Tuning a minibinder against a bacterial thioesterase domain

The target, a thioesterase domain-containing protein from an Acidimicrobiia bacterium: MSERGRLGAPNLLPPALDVSYDADDLGHPTVTAVVCLDEAYQGPPGNVHGGYLAAMFDNLLGVLPYRLTGKKGAFTGRLTVRYRALTPLNAELVLTGRLTDVRSRRVTAAGQCHVDGRLTAEAEALFVRPAAERS

The starting design, a 92-residue minibinder: GDTLDVTVTMEIDISDDGETATVTFTLEITIEDEDDGETITLTFTVTFRYTEDDADKAMLALFKFGQKASNLLNAETIEELEDALADLEDLS

The predicted pose of the binder on its target:
């Protein structure tokens, strides 16, 4: 059974994402957003500004550690975005995210952006929960 | 024609006392020649140090690197590519 939510509010730079949740074969959360971006998000003519893509991946993937553990406080330790092709404006974008490795205080996730089944960008993120204070 | 990939990596290292953060951006540009498969890789690395909780500044820098990445993918000539690369030095 999938569940829904909305991401992106505190910074306001990236578009807000309406997301749906599911689980993979290991029972780890997955996340999907379907979004269409108009000219307000243009970088190169007719195409999405790459900074918005990066911000959307950070927001999309960043929900997964919280969905996994129910605990807030993980922060992005590393975000890598690979831009393979321009992502067109006024087209249905499918953004997906999944966990790739889970440790007690470190979690990696991977995401993809597709337009009509064509991969235009992908991301990998490391999220870190600080150690409890030694005392 | 040739294929071009651009990768932007942001890495955040927070000091043990939590008062400073070192944020490193790496932009990697890979061009693969369609005919013979030769590749050229160019790498740019910039490091910022923040002494306050300045997540906004790191996100703004990420936004600018992402902009450069999409502009690089849009370049159609060597001159346009060189112009886009020259702008990378303005990210400090």

The site had two parts. The binder's first strand paired with the target strand running from F75 to Y83, while its first helix lay against target H49 to A54 and the loop residues P44, A85 and L86. Nothing was tested at the bench: all structures and effects on binding came from a model. Each design was made from the best one so far, the parent, and compared with it. Mutations always refer to the binder.

1. The first design combined V8Q and G66N. Binder V8 had rested against target Y83, while G66 only grazed target G50, G51 and Y83. It came out far behind in the prediction. Q8 kept its backbone pairing but lost the ring of target Y83, to which N66 now hydrogen-bonded. The helix gave up its contacts with target A54 and P44, perhaps because the asparagine needed more room than the glycine.

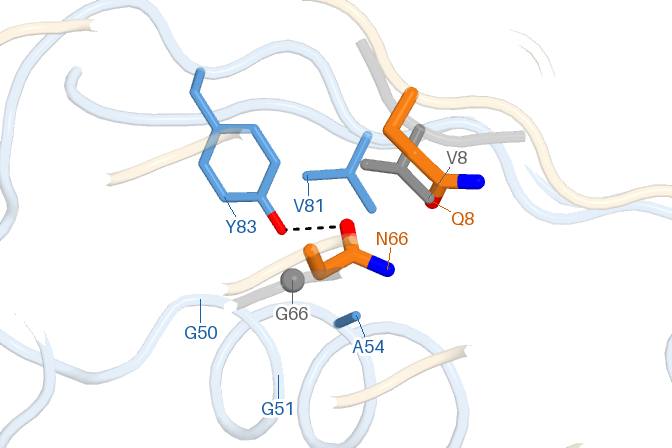
G66N and V8Q near target G50, G51, A54, V81 and Y83, with old side chains in gray, new ones in orange and target residues in blue. Throughout, dashed lines are the polar contacts of just the one model drawn; the text counts only contacts that most of the models share.

2. Next came T7V, E11R, A69T and L73F. Binder T7 had been peripheral, E11 formed a salt bridge with target R78, and A69 and L73 both touched target Y83. The prediction put this design far behind, and the model could not place it reliably. Charge repulsion at target R78 and crowding around Y83 were both plausible causes.

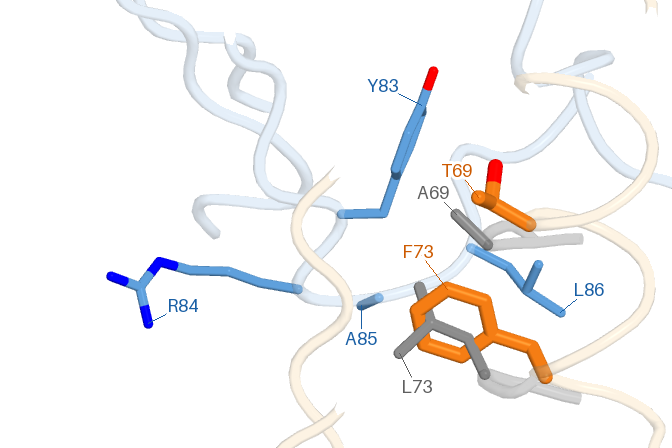
L73F and A69T beside target Y83, R84, A85 and L86.

3. L4M, L27V, S70T and D90E went in together. Binder S70 had touched target P44 and hydrogen-bonded to the backbone of G50; the other three made little or no contact. This design came out ahead in the prediction and became the parent. T70 kept the hydrogen bond and now nestled among target P44, G50, Y83 and L86. Threonine adds a methyl group while keeping the hydroxyl, making it the likeliest contributor, though it was never tested alone.

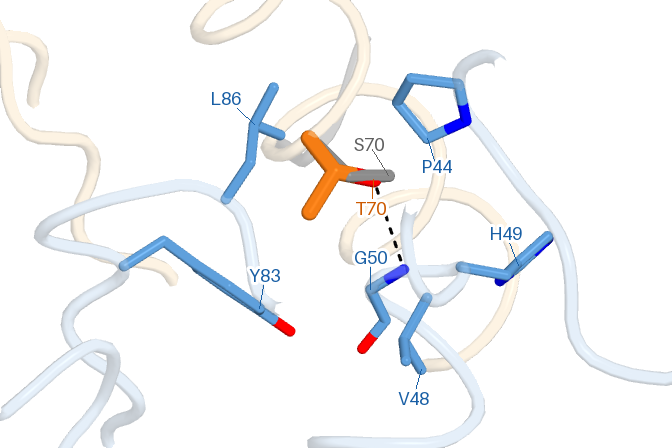
S70T among target P44, V48, H49, G50, Y83 and L86.

4. V8L, T9F, M10L and I12S rewrote the binder's first strand. V8, M10 and I12 had paired with the target backbone, and T9 hydrogen-bonded to target T80 and touched R78. In the prediction, the result fell far behind. The backbone pairing survived, but L8 lost target Y83, and F9 lost both R78 and the hydrogen bond. Backbone pairing alone was apparently not enough.

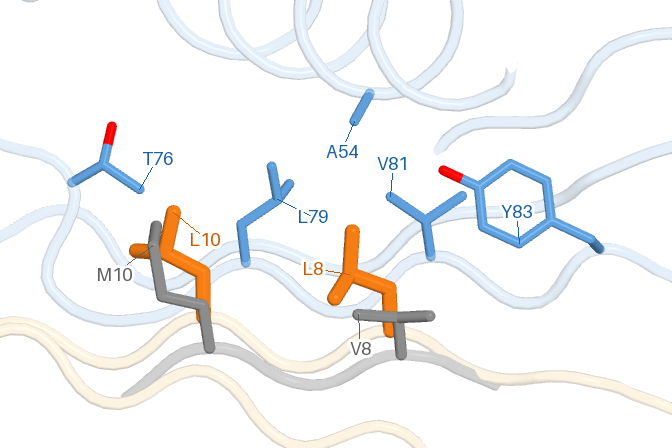
V8L and M10L near target A54, T76, L79, V81 and Y83.

5. This design carried D5Q, V8M, F63Y and Q67L. Binder D5 had formed a salt bridge with target R82, V8 touched Y83, F63 lay across H49, G51 and Y52, and Q67 met H49. It came out behind in the prediction. Y63 gained a hydrogen bond to the backbone of target L12, and L67 reached target G43. Those gains may have been outweighed by the loss of the salt bridge and of position 8's contact with target Y83.

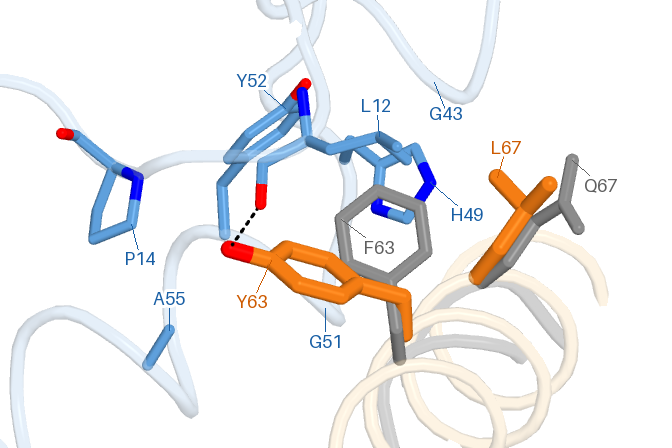
F63Y and Q67L with target L12, G43, H49, G51, Y52 and A55.

6. T9L, E11N, M59Y and A69F followed. Binder T9 and E11 had both engaged target R78, M59 brushed D58, and A69 sat against Y83. The design landed far behind in the prediction, with no trustworthy binding mode. It had removed a hydroxyl and a charge from the strand and added two large rings to the helix, any of which could have been responsible.

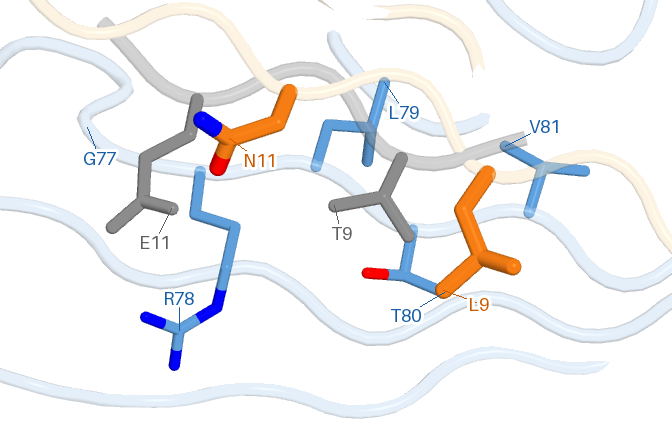
T9L and E11N overlaid on the parent's pose, beside target G77 to V81.

7. D5E, V8M, L62I and G66S were made together. Binder D5 had paired with target R82, V8 touched Y83, L62 touched A54, and G66 lay close to G50 and G51. The model predicted a finish far behind the parent. E5 switched to target R84 and M8 still reached Y83, but the helix lost contacts with target A54, Y83, A85 and L86. As in design 1, a side chain at 66 may have hindered the helix from seating, though both designs also changed V8.

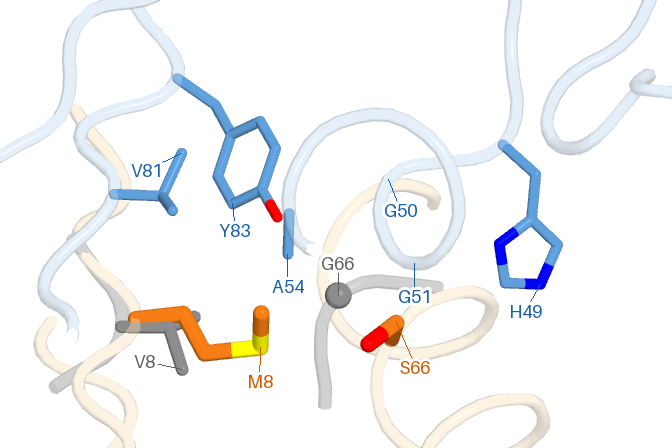
V8M and G66S near target H49, G50, G51, A54, V81 and Y83.

8. The mutations here were T9Y, M59A, L62E and F63L. Binder T9 had hydrogen-bonded to target T80, M59 skimmed D58, and L62 and F63 covered A54, H49, G51 and Y52. This one also came out far behind in the prediction. E62 made no lasting contact, L63 reached only target H49, and the strand slipped by two residues, pairing binder V8 with target Y83. The helix's hydrophobic side chains may have helped hold the original register.

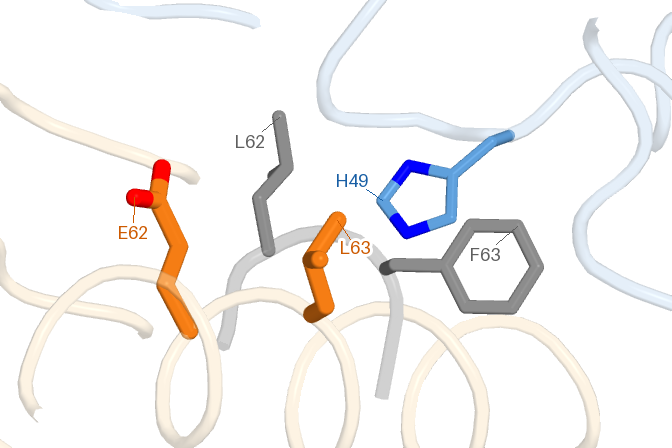
F63L and L62E near target H49, with the parent overlaid on the variant's pose.

9. D5L, V8N, T70A and L73F altered both halves of the interface. Binder D5 had bridged to target R82, while V8, T70 and L73 surrounded Y83. The prediction left the design far behind and its placement uncertain. Losing the acid and the T70 hydroxyl probably hurt, and this was the second design with F73 that the model could not dock convincingly.

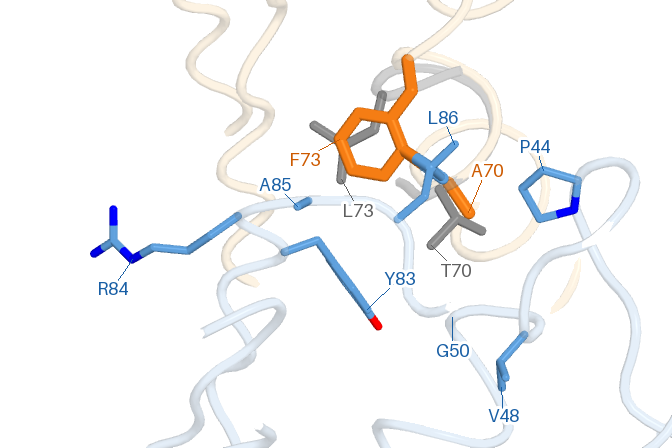
L73F and T70A near target P44, G50, Y83, A85 and L86.

10. I29V and L73V each removed one carbon. Binder I29, on the second strand, had no regular contact with the target, whereas L73 touched target Y83, A85 and L86. The pair came out far behind in the prediction. V73 no longer reached target L86, binder T70 lost L86 and its hydrogen bond to G50, and binder N74 lost P44. That suggested a loosened helix end, from either the shorter side chain or a change within the binder's fold.

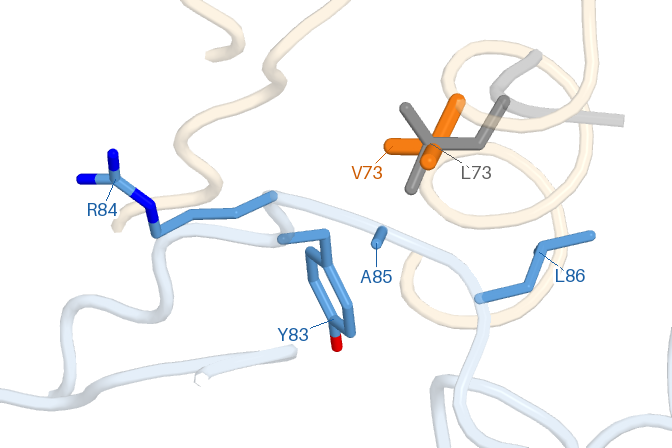
L73V facing target Y83, R84, A85 and L86.

11. T9D was paired with F63W. Binder T9 had contacted target R78 and T80, and F63 covered H49, G51 and Y52. The design came out about level in the prediction, so the parent stayed. W63 kept those contacts and added target L12. D9 kept the hydrogen bond to target T80 and took over the R78 salt bridge from binder E11, so one ion pair seems simply to have replaced another.

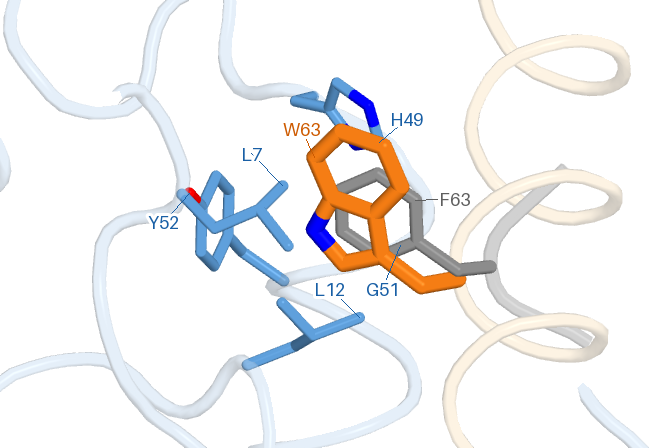
F63W among target L7, L12, H49, G51 and Y52.

12. D5S and V6L changed neighboring strand positions. Binder D5 had made the salt bridge to target R82, and V6 paired with the backbone of Y83. In the prediction, this design came out behind. L6 preserved the pairing, while S5 offered target R82 only a hydrogen bond. The missing charge was the likeliest cost, although leucine also favors strands less than valine does.

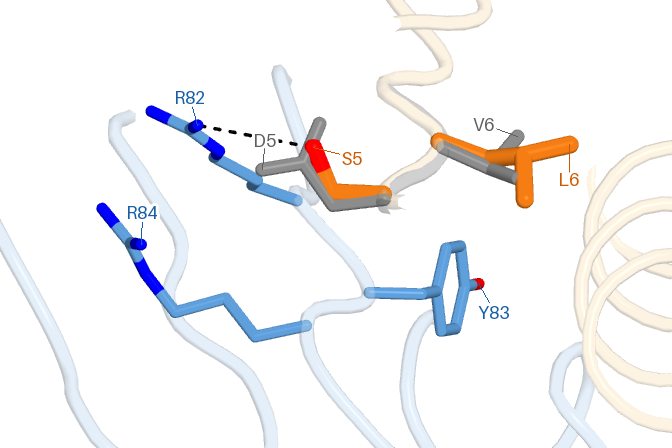
D5S and V6L alongside target R82, Y83 and R84.

13. Q67A and A69T both fell on the helix, where binder Q67 had touched target H49 and A69 touched Y83. The prediction placed the pair far behind. Both contacts persisted, yet binder T70 lost target L86 and binder N74 lost P44. Threonine's branch may have nudged the helix away, which would fit designs 2 and 6, where position 69 also grew.

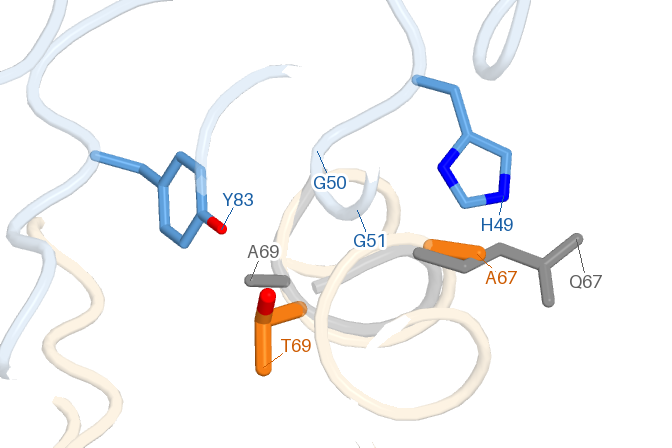
Q67A and A69T near target H49, G50, G51 and Y83.

14. D2F came with Q67E. Binder D2 had made no consistent contact, and Q67 lay against target H49. This design came out ahead in the prediction and took over as parent. F2 stayed clear of the target and E67 touched H49 as before, so the contacts did not explain the gain. A glutamate can suit a neighboring histidine, but no salt bridge appeared.

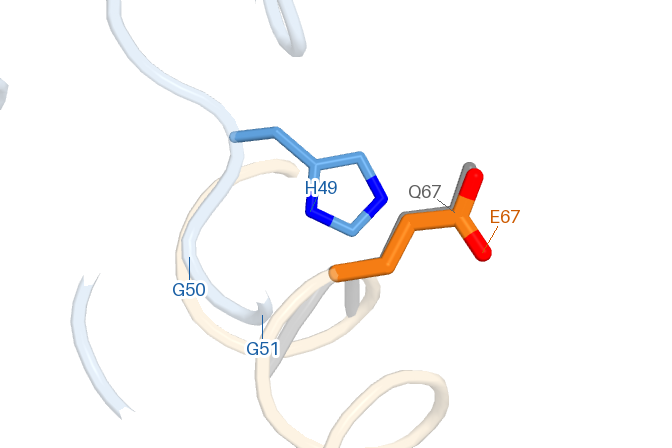
Q67E next to target H49, G50 and G51.

15. M10V and I12L replaced residues whose backbones had paired with target L79 and G77, respectively. The design fell behind in the prediction. The strand again slid by two residues, pairing binder V10 with target V81 and binder L12 with target L79, and the salt bridge to target R82 broke. Backbone hydrogen bonds can form in either register, so side chains probably decided between them.

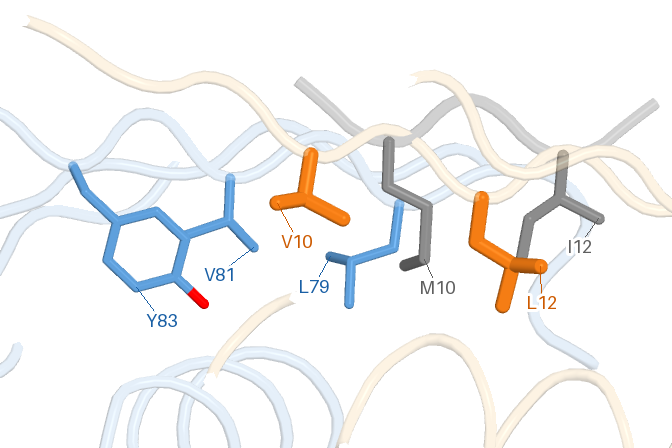
M10V and I12L near target L79, V81 and Y83, with the parent overlaid on the variant's pose.

16. L73V returned, now with N74A. Binder L73 had touched target Y83, A85 and L86, and N74 touched P44 and L86. The prediction showed essentially no change. Both smaller residues kept those contacts, although binder T70 lost target L86. Valine at 73 was therefore tolerable here, suggesting that design 10 suffered from I29V or from its different surroundings.

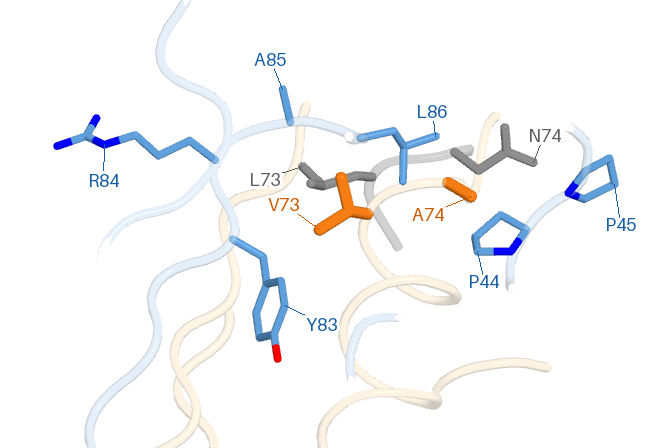
L73V and N74A near target P44, Y83, A85 and L86.

17. This design combined D5T, M10V, E11R and L62F. Binder D5 and E11 had formed salt bridges with target R82 and R78, M10 paired with L79, and L62 touched A54. It finished behind in the prediction. F62 reached target L79 and V81, and V10 stayed in register. However, both salt bridges were gone and R11 put a positive charge beside target R78, which probably outweighed the extra packing.

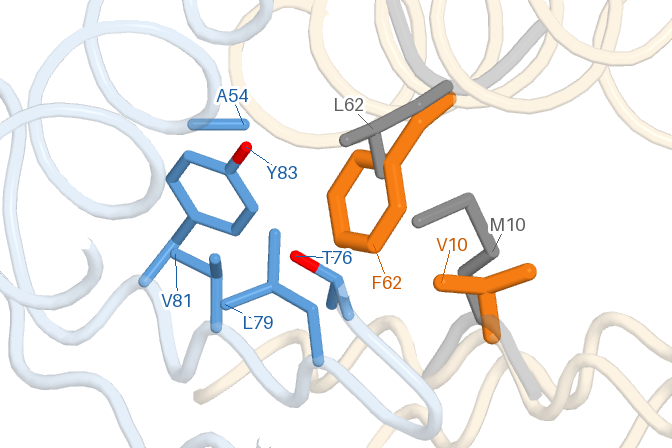
L62F and M10V near target A54, T76, L79, V81 and Y83.

18. L62M and L73I swapped one hydrophobic residue for another twice. Binder L62 had touched target A54, and L73 touched Y83, A85 and L86. The design drew about level in the prediction. I73 kept its partners and M62 added target L79 and V81, while binder V8 lost target Y83. The gains and the loss may have offset each other.

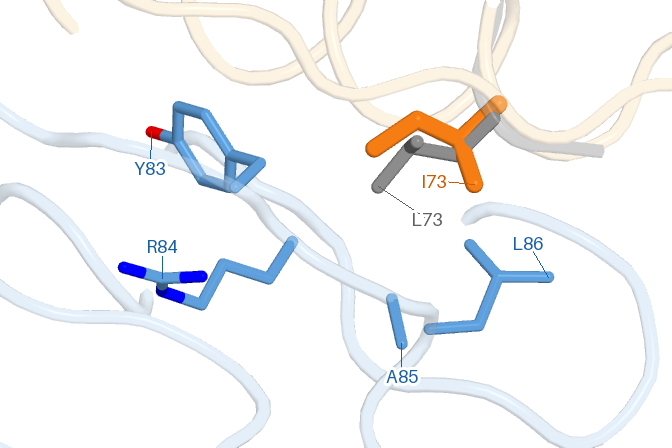
L73I against target Y83, R84, A85 and L86.

19. D5E was tried with N74A. Binder D5 had bridged to target R82, and N74 touched P44 and L86. The result was neither ahead nor behind in the prediction. E5 moved its salt bridge to target R84 while still touching R82, and A74 kept only P44. Either arginine seemed an acceptable partner for the acid.

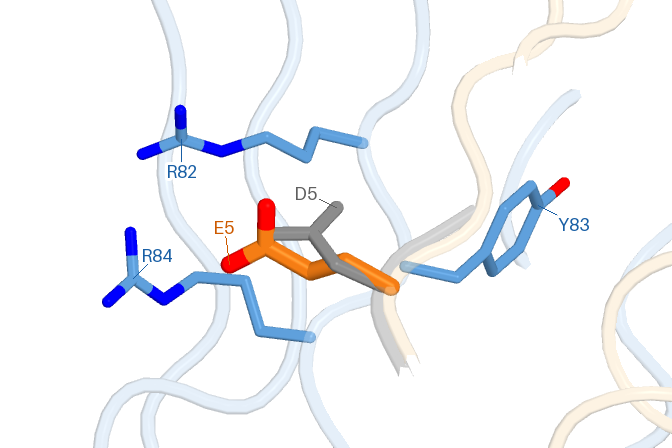
D5E beside target R82, Y83 and R84.

The best overall was design 14, carrying D2F, L4M, L27V, Q67E, S70T and D90E. It came out ahead of the start in the prediction, with a confidently modelled interface.

Its sequence: GFTMDVTVTMEIDISDDGETATVTFTVEITIEDEDDGETITLTFTVTFRYTEDDADKAMLALFKFGEKATNLLNAETIEELEDALADLEELS

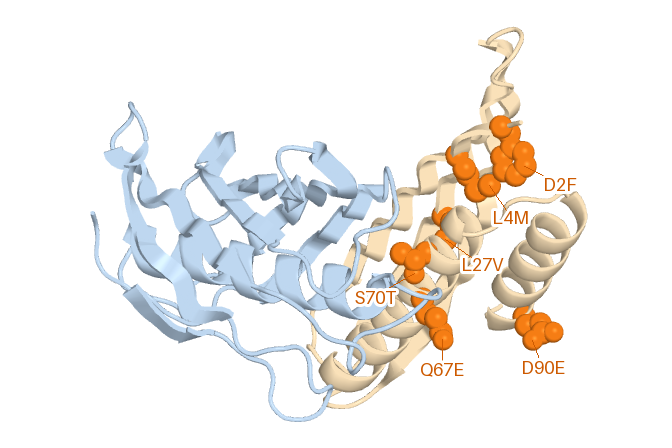
The whole final complex, with the target in pale blue, the binder in pale orange and side chains that differ from the start as orange spheres.

What did this target want? The predictions favored a strand held in register, with binder positions 6, 8, 10 and 12 pairing with target Y83, V81, L79 and G77. They favored an acid at 5 for target R82 or R84, another at 11 or 9 for R78, and a small polar residue at 9 for T80. Every design that replaced binder V8 fell behind, though always with other mutations present.

On the helix, the predictions favored leucine or methionine at 62, a large aromatic at 63 over target H49 to Y52, and glycine at 66 and alanine at 69 where the fit looked tight. Threonine suited 70, hydrogen-bonding to target G50 while touching Y83 and L86, and an aliphatic residue suited 73. Glutamate at 67 was part of the best design, and 74 tolerated alanine.

The changes to avoid, by these predictions, were removing the acids, placing a positive charge by target R78, putting large hydrophobic residues at 9, enlarging 66 or 69, and using phenylalanine at 73. Since every design changed several residues at once, these preferences remain inferences.